The target is a luciferase domain-containing protein from Solirubrobacterales.

Target sequence: MTETRPAGERIIEEVTSWPGVTAGPGDRGELSLRLGRRELGHLHGDHALHIGFPKTVWHELYDAGRIGYHPVFPGKPGYAARRIETEDDVQDAIALLRLNYDRALARHGLPAEEDHPSTASSDPSRFSGSS

Starting minibinder sequence: SPEKEYRSDLEDLKGKFVAYVKREGIKDVDGIADFFTKLFNSTFDEMLNAVAGDGEEAADKLEKIFKEFVEKQVKEILALA

All structures and effects described here are computed predictions, and no binding has been measured.

## Candidate 1: Leu13Trp

The model output for Leu13Trp is greatly impaired predicted binding. Leu13, in helix 1 of the binder, only grazes target Val72. With tryptophan there, the binder cannot be placed reliably on the target, possibly because the indole ring needs more room than this position offers. The starting design remains the parent sequence.

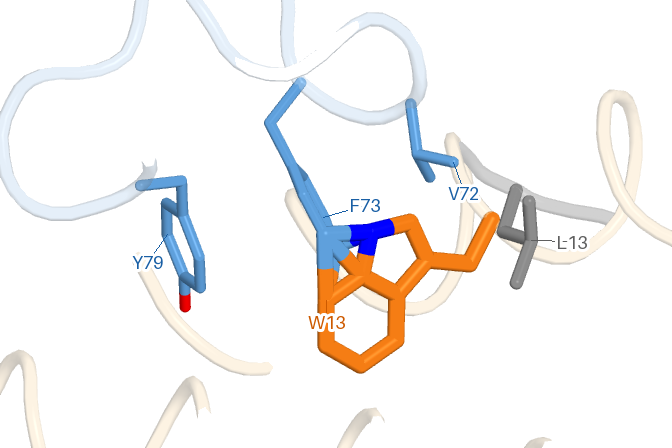
Leu13Trp with target Val72, Phe73 and Tyr79, showing the old side chain in gray, the new one in orange and target residues in blue. Only one of the repeated predictions is pictured each time, with dashes for its possible hydrogen bonds; the text counts only contacts that most of the models share.

## Candidate 2: Thr43His

Thr43His versus the parent sequence gives the variant a large advantage in predicted binding. Thr43, in binder helix 2, has no persistent partner, whereas histidine rests against target Phe73. Its flat ring probably reaches an aromatic surface that threonine cannot. The gain comes even though binder Asn49 loses hydrogen bonds to target Arg38 and the Glu39 backbone. His43 is carried forward.

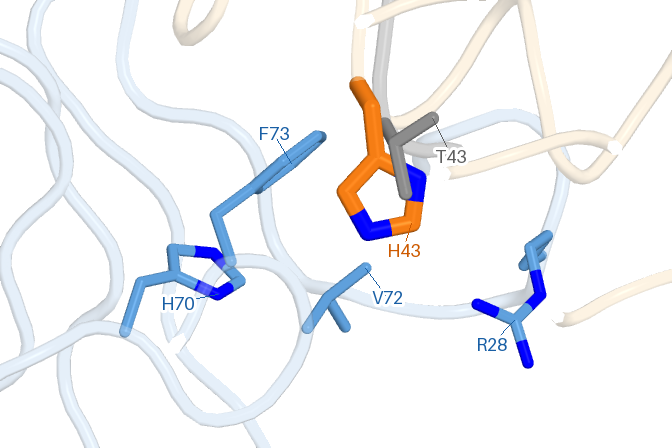
Thr43His with target Arg28, His70, Val72 and Phe73.

## Candidate 3: Asp54Ala

The binder is changed by Asp54Ala, and predicted binding is impaired. In the loop after helix 2, Asp54 forms salt bridges with target Arg103 and Arg107, and also holds Arg107 through packing and a backbone hydrogen bond. Alanine keeps none of these, suggesting that this basic patch needs an acidic partner. Asp54 is retained.

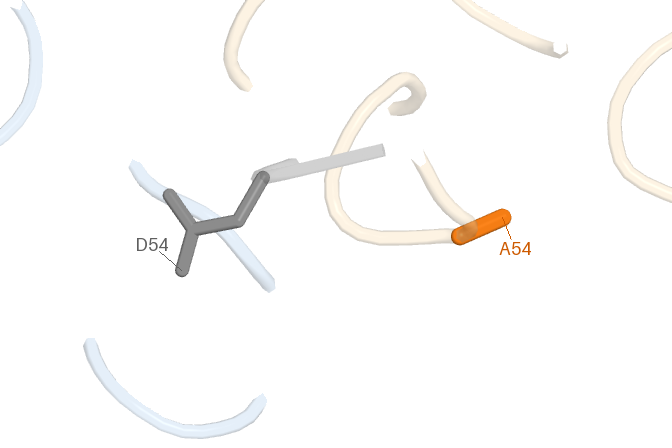
Asp54Ala, with the old binder superimposed on the new pose and no target residue near enough to draw.

## Candidate 4: His43Glu

For His43Glu, the model predicts greatly impaired binding. Glutamate gains a salt bridge with target Arg28 but gives up the contact with Phe73, and binder Glu56 loses its salt bridge with target Arg107. Ring packing appears to be worth more at this helix 2 position than the new charge pair. His43 stays.

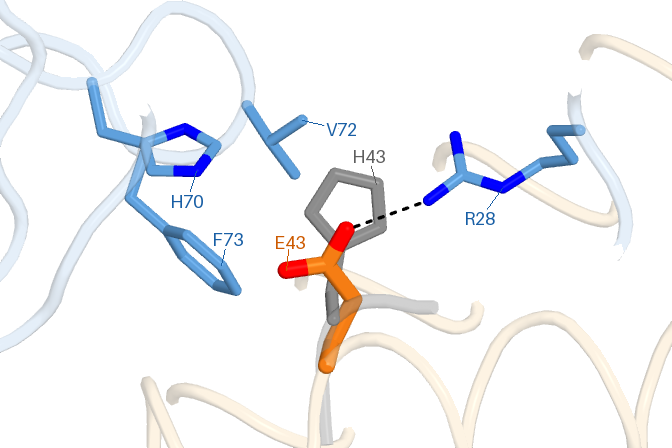
His43Glu with target Arg28, His70, Val72 and Phe73.

## Candidate 5: Asp12Trp, Ala50Gln and Gly55Arg

When Asp12Trp, Ala50Gln and Gly55Arg together are set against the parent sequence, predicted binding strongly favors the parent. There, Asp12 in helix 1 pairs with target Lys76, and loop residue Gly55 brushes target Arg107. Ala50 in helix 2 sits against target Gly78 and Tyr79 and makes a backbone hydrogen bond to Lys55.

The variant has no dependable binding geometry and is set aside. A lost salt bridge, crowding at position 50 and repulsion between arginines are all plausible causes, but they cannot be separated.

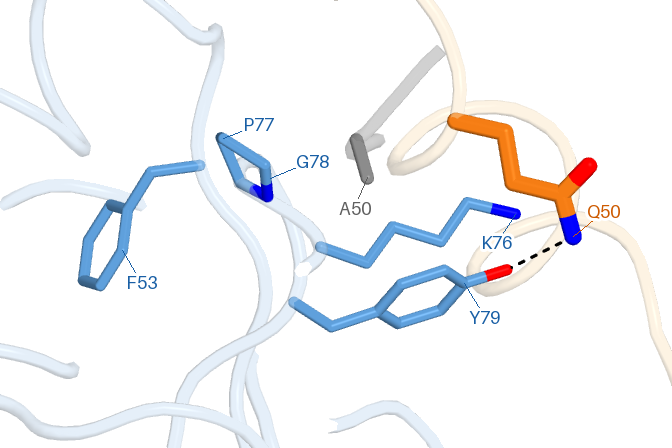
Ala50Gln with target Phe53, Lys76, Pro77, Gly78 and Tyr79.

## Candidate 6: Lys67Asp

Changing the binder by Lys67Asp enhances predicted binding. Lys67, in helix 3, makes no lasting contact with the target, while aspartate forms a salt bridge with target Arg126. The charge reversal presumably turns an unhelpful neighbor of that arginine into an attractive one. Asp67 joins His43 in the parent sequence.

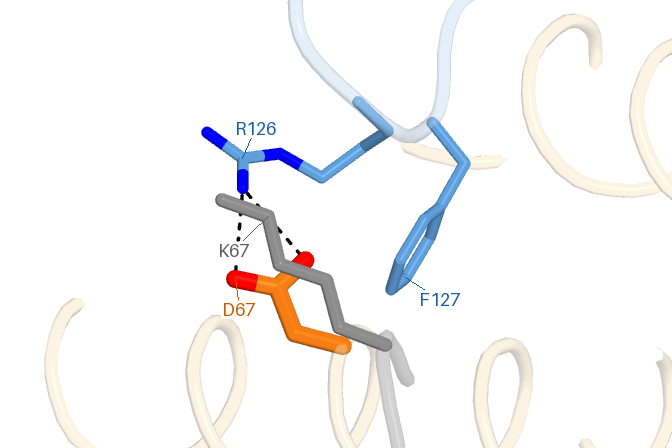
Lys67Asp with target Arg126 and Phe127.

## Candidate 7: Phe35Glu

The prediction for Phe35Glu is severely impaired binding. Phe35, in binder helix 2, lies against target Arg28. Although glutamate could in principle pair with arginine, no well-defined complex emerges. The phenyl ring may be needed as a flat surface for the arginine or as support for the binder's own helical bundle, and it is kept.

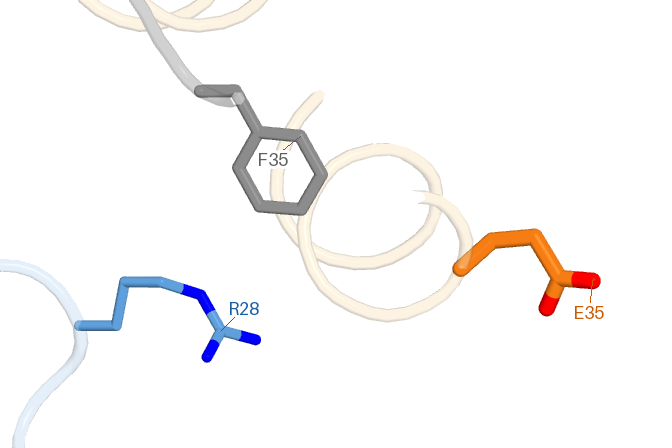
Phe35Glu with target Arg28, the variant superimposed on the parent's pose.

## Candidate 8: Glu46Asp

Glu46Asp versus the parent sequence leaves the parent far ahead in predicted binding. Glu46, in helix 2, hydrogen bonds to target His42 and His70 and packs against His42, His50 and Ile51, despite the like charge of target Glu39 nearby. Aspartate stays near that charge, keeps only the His70 bond and packs against target Tyr79 instead.

Neighboring contacts also rearrange. Binder Asp45 loses its bond to the target Glu39 backbone, and binder Asn49 trades contacts with target Gly52 and Phe53 for bonds to that backbone and Arg103. An acid shorter by one methylene seems unable to span the site, so Glu46 remains.

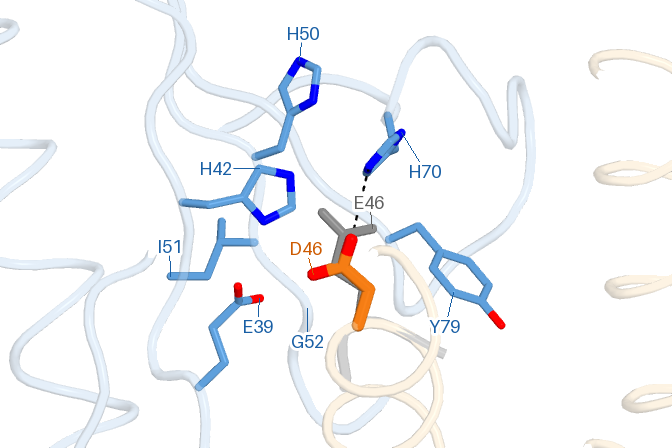
Glu46Asp with target Glu39, His42, His50, Ile51, Gly52, His70 and Tyr79.

## Candidate 9: Glu46Pro

The binder is changed by Glu46Pro, and a large predicted impairment of binding follows. The model cannot settle on a placement for this variant. Proline has no carboxylate to offer target His42 and His70, and it probably also distorts helix 2, since it lacks a backbone amide hydrogen. The parent sequence is unchanged.

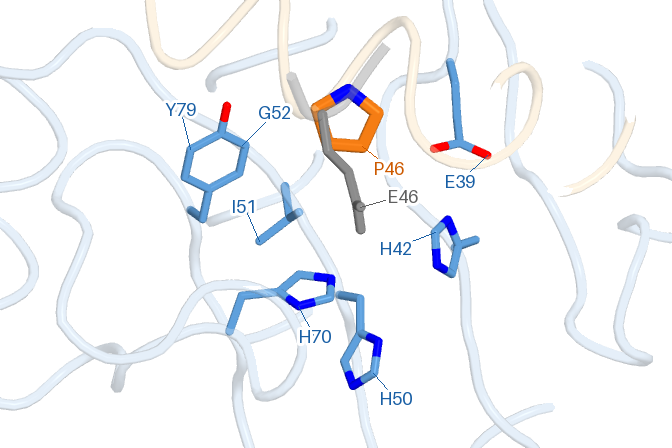
Glu46Pro with target Glu39, His42, His50, Ile51, Gly52, His70 and Tyr79.

## Candidate 10: Gly55Asp

The model output for Gly55Asp is essentially unaltered predicted binding. The loop glycine only skims target Arg107, and aspartate finds no stable partner despite its complementary charge. Elsewhere, binder Leu39 gains contact with target Arg28, and binder Asp45 is no longer close to the charge of target Glu39, without net benefit. The candidate is not adopted.

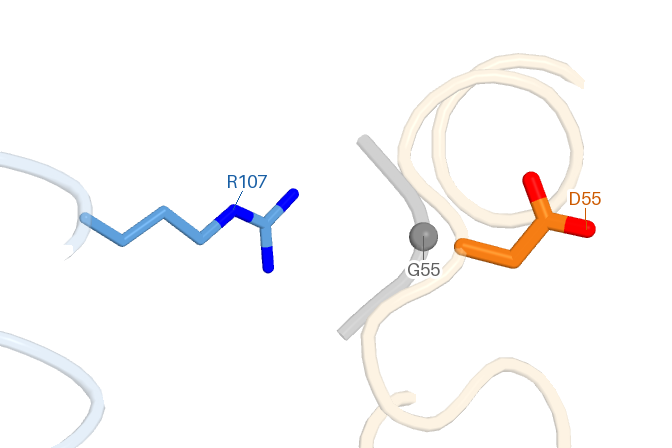
Gly55Asp with target Arg107.

## Candidate 11: Asn49Glu

Between Asn49Glu and the parent sequence, the parent has a large advantage in computed binding. Asn49, in helix 2, hydrogen bonds to the backbone of target Gly52 and lies against Gly52 and Phe53. The glutamate variant yields no trustworthy complex. One possibility is that another acid is poorly tolerated while binder Asp45 and Glu46 already crowd target Glu39. Asn49 is retained.

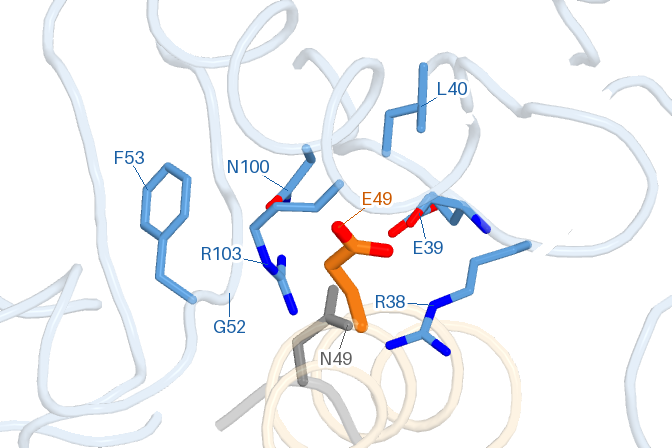
Asn49Glu superimposed on the parent's pose, with target Arg38, Glu39, Leu40, Gly52, Phe53, Asn100 and Arg103.

## Candidate 12: Glu63Tyr

Introducing Glu63Tyr into the binder impairs predicted binding. Glu63, in helix 3, rests against target Arg126 and forms a salt bridge with it, whereas tyrosine engages nothing consistently. Binder Asn41 also loses contact with that arginine, and binder Asp45 loses its bond to the target Glu39 backbone. New contacts from binder Ser8 and Asp9 to target Lys76 apparently do not compensate. Glu63 stays.

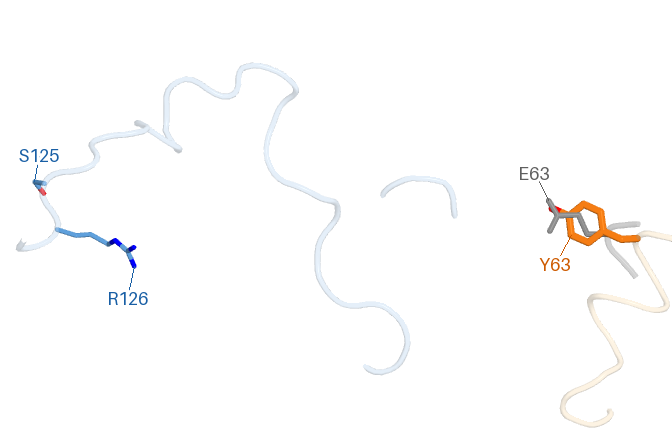
Glu63Tyr with target Ser125 and Arg126.

## Candidate 13: Phe44Ala, Asp45Gly and Gly55Asp

For Phe44Ala, Asp45Gly and Gly55Asp together, the model predicts improved binding. In helix 2, Ala44 gives up the packing of Phe44 against target Arg126. Gly45 loses a salt bridge with target Arg34 and a bond to the Glu39 backbone, and now only grazes Glu39, but it also removes a like charge beside that residue. Asp55 in the loop has no regular partner.

The binder shifts on the target. Its Leu39 gains packing with target Arg28, and its Asn49 bonds to the target Glu39 backbone, while its Asn41 leaves target Arg126. Binder Glu46 packs against target His70 instead of His42 and escapes the charge of Glu39. Relief of repulsion may explain the gain, but no single substitution can be credited, and Gly55Asp alone is neutral. All three are carried forward.

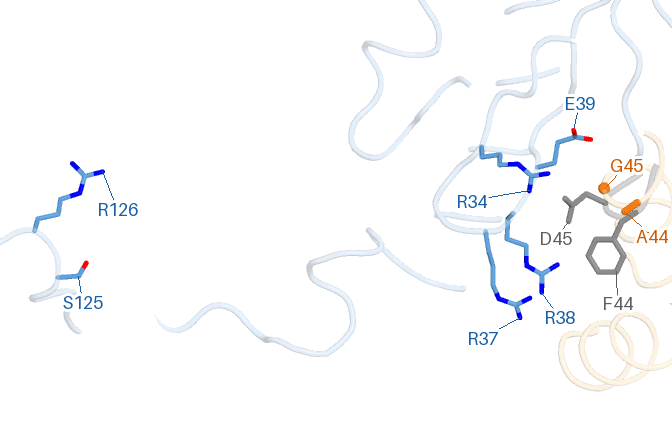
Asp45Gly and Phe44Ala with target Arg34, Arg37, Arg38, Glu39, Ser125 and Arg126.

## Candidate 14: Val51Tyr

Val51Tyr versus the parent sequence is a tie in predicted binding. At this helix 2 position, both side chains make only glancing contact with target Lys55 and Tyr79. Binder Leu13, Glu46 and Leu48 gain packing with target Phe73, Ile51 and Arg38, respectively, while binder Glu5 and Glu56 lose polar bonds to target Lys55 and His108. These changes may cancel, and Val51 is kept.

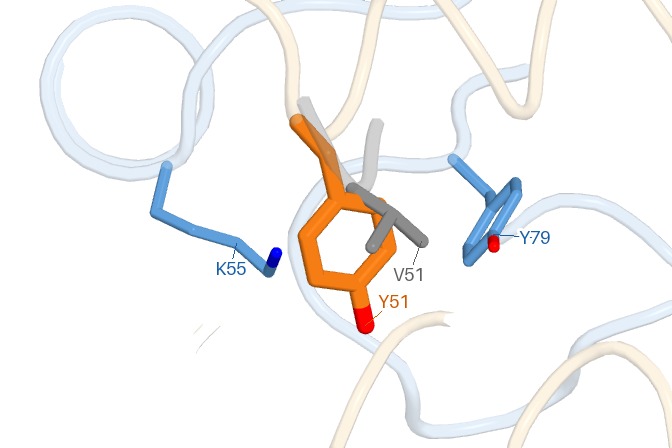
Val51Tyr with target Lys55 and Tyr79.

## Candidate 15: Leu39Gln, Ala50Phe and Asp54Glu

The binder is changed by Leu39Gln, Ala50Phe and Asp54Glu, and predicted binding falls sharply. All three sites touch the target in the parent: Leu39 at target Arg28, Ala50 at target Lys55, Gly78 and Tyr79, and Asp54 at target Arg103 and Arg107. The variant cannot be positioned with confidence and is dropped. Phenylalanine may overfill the space that alanine occupies, although the more polar residue at 39 or the longer acid at 54 could also be responsible.

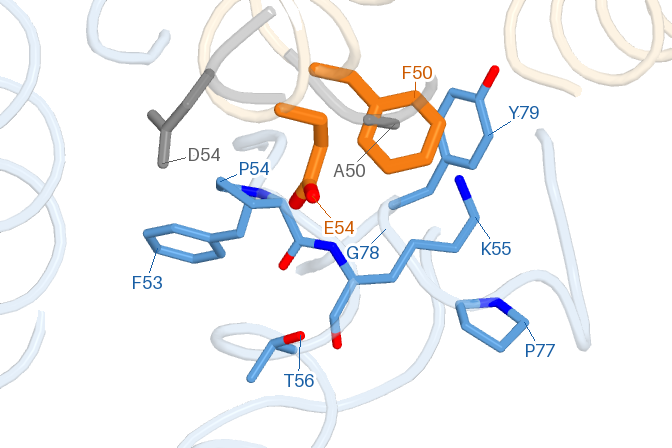
Ala50Phe and Asp54Glu superimposed on the parent's pose, with target Phe53 to Thr56 and Pro77 to Tyr79.

## Candidate 16: Asp12Glu, Asn49Glu and Gln73Thr

The prediction for Asp12Glu, Asn49Glu and Gln73Thr is roughly unaltered binding. Binder Glu12 preserves the salt bridge with target Lys76, and position 73 in helix 3 has no steady partner before or after. Glu49 still lies against target Gly52 and exchanges the bond to the Glu39 backbone for salt bridges with Arg38 and Arg103. Binder Leu48 also gains contact with target Arg38.

The contrast with candidate 11 may reflect the removal of binder Asp45 and the shifted pose, though the accompanying substitutions could contribute. The parent sequence stands.

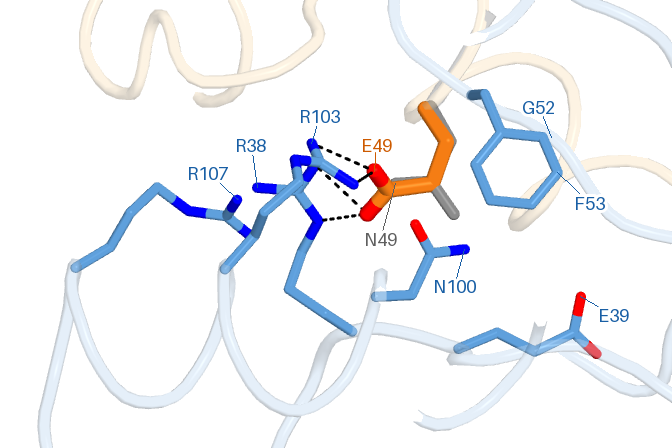
Asn49Glu with target Arg38, Glu39, Gly52, Phe53, Asn100, Arg103 and Arg107.

## Candidate 17: Gly53Arg

Gly53Arg versus the parent sequence gives the parent a large advantage in predicted binding. Gly53, in the binder loop, lightly touches target Pro54 and Arg103, and the arginine variant has no reliable placement. A long, positive side chain is probably repelled by this basic patch, and the loop may also depend on the flexibility of glycine. Gly53 is retained.

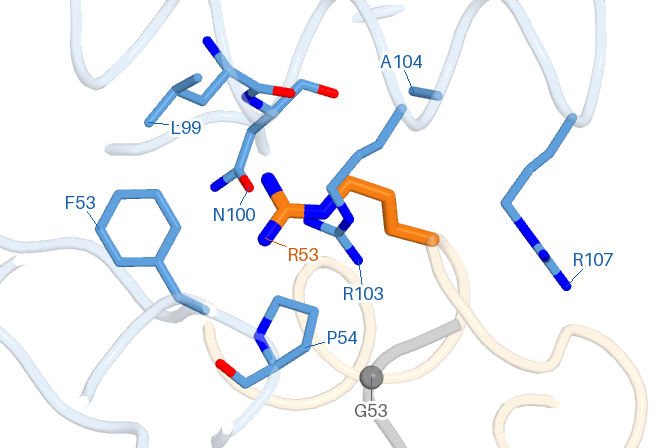
Gly53Arg superimposed on the parent's pose, with target Phe53, Pro54, Leu99, Asn100, Arg103, Ala104 and Arg107.

## Final design and target preferences

The best design is candidate 13, which carries Thr43His, Phe44Ala, Asp45Gly, Gly55Asp and Lys67Asp. Its predicted binding is far better than that of the starting design, and its interface is modelled with confidence.

Final sequence: SPEKEYRSDLEDLKGKFVAYVKREGIKDVDGIADFFTKLFNSHAGEMLNAVAGDDEEAADKLEKIFDEFVEKQVKEILALA

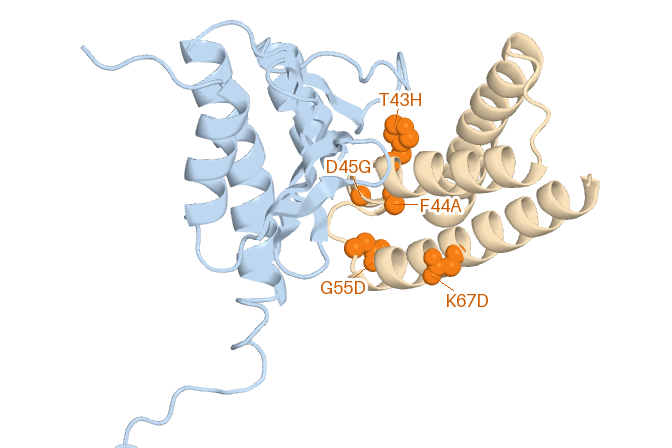
The whole final complex, with the target in pale blue, the binder in pale orange and side chains that differ from the start as orange spheres.

The predictions favor an interface centered on binder helix 2. It works best with a ring at 43 against target Val72 and Phe73, a full-length glutamate at 46 bonded to target His70, and phenylalanine retained at 35. Binder Met47 supplies hydrophobic packing against target Phe73 and Tyr79. A small residue seems preferable at 50, although larger ones are tested only in combination, as are the favorable small residues at 44 and 45. Asparagine is the safer choice at 49, where tolerance of glutamate depends on context.

Around this center, the predictions favor acids that reach basic target residues. Binder Glu5 pairs with target Lys55, binder Asp9 and Asp12 with target Lys76, and binder Asp54 and Glu56 with the patch formed by target Arg38, Arg103 and Arg107. Acids are also preferred at binder positions 63 and 67, where they pair with target Arg126 before the pose shifts. In the final complex, Glu63 pairs with target Arg37 and Asp67 has no steady contact.

The changes to avoid, according to the predictions, are tryptophan at 13, glutamate in place of the rings at 35 and 43, aspartate or proline at 46, arginine at 53, and removal of the acid at 54 or 63.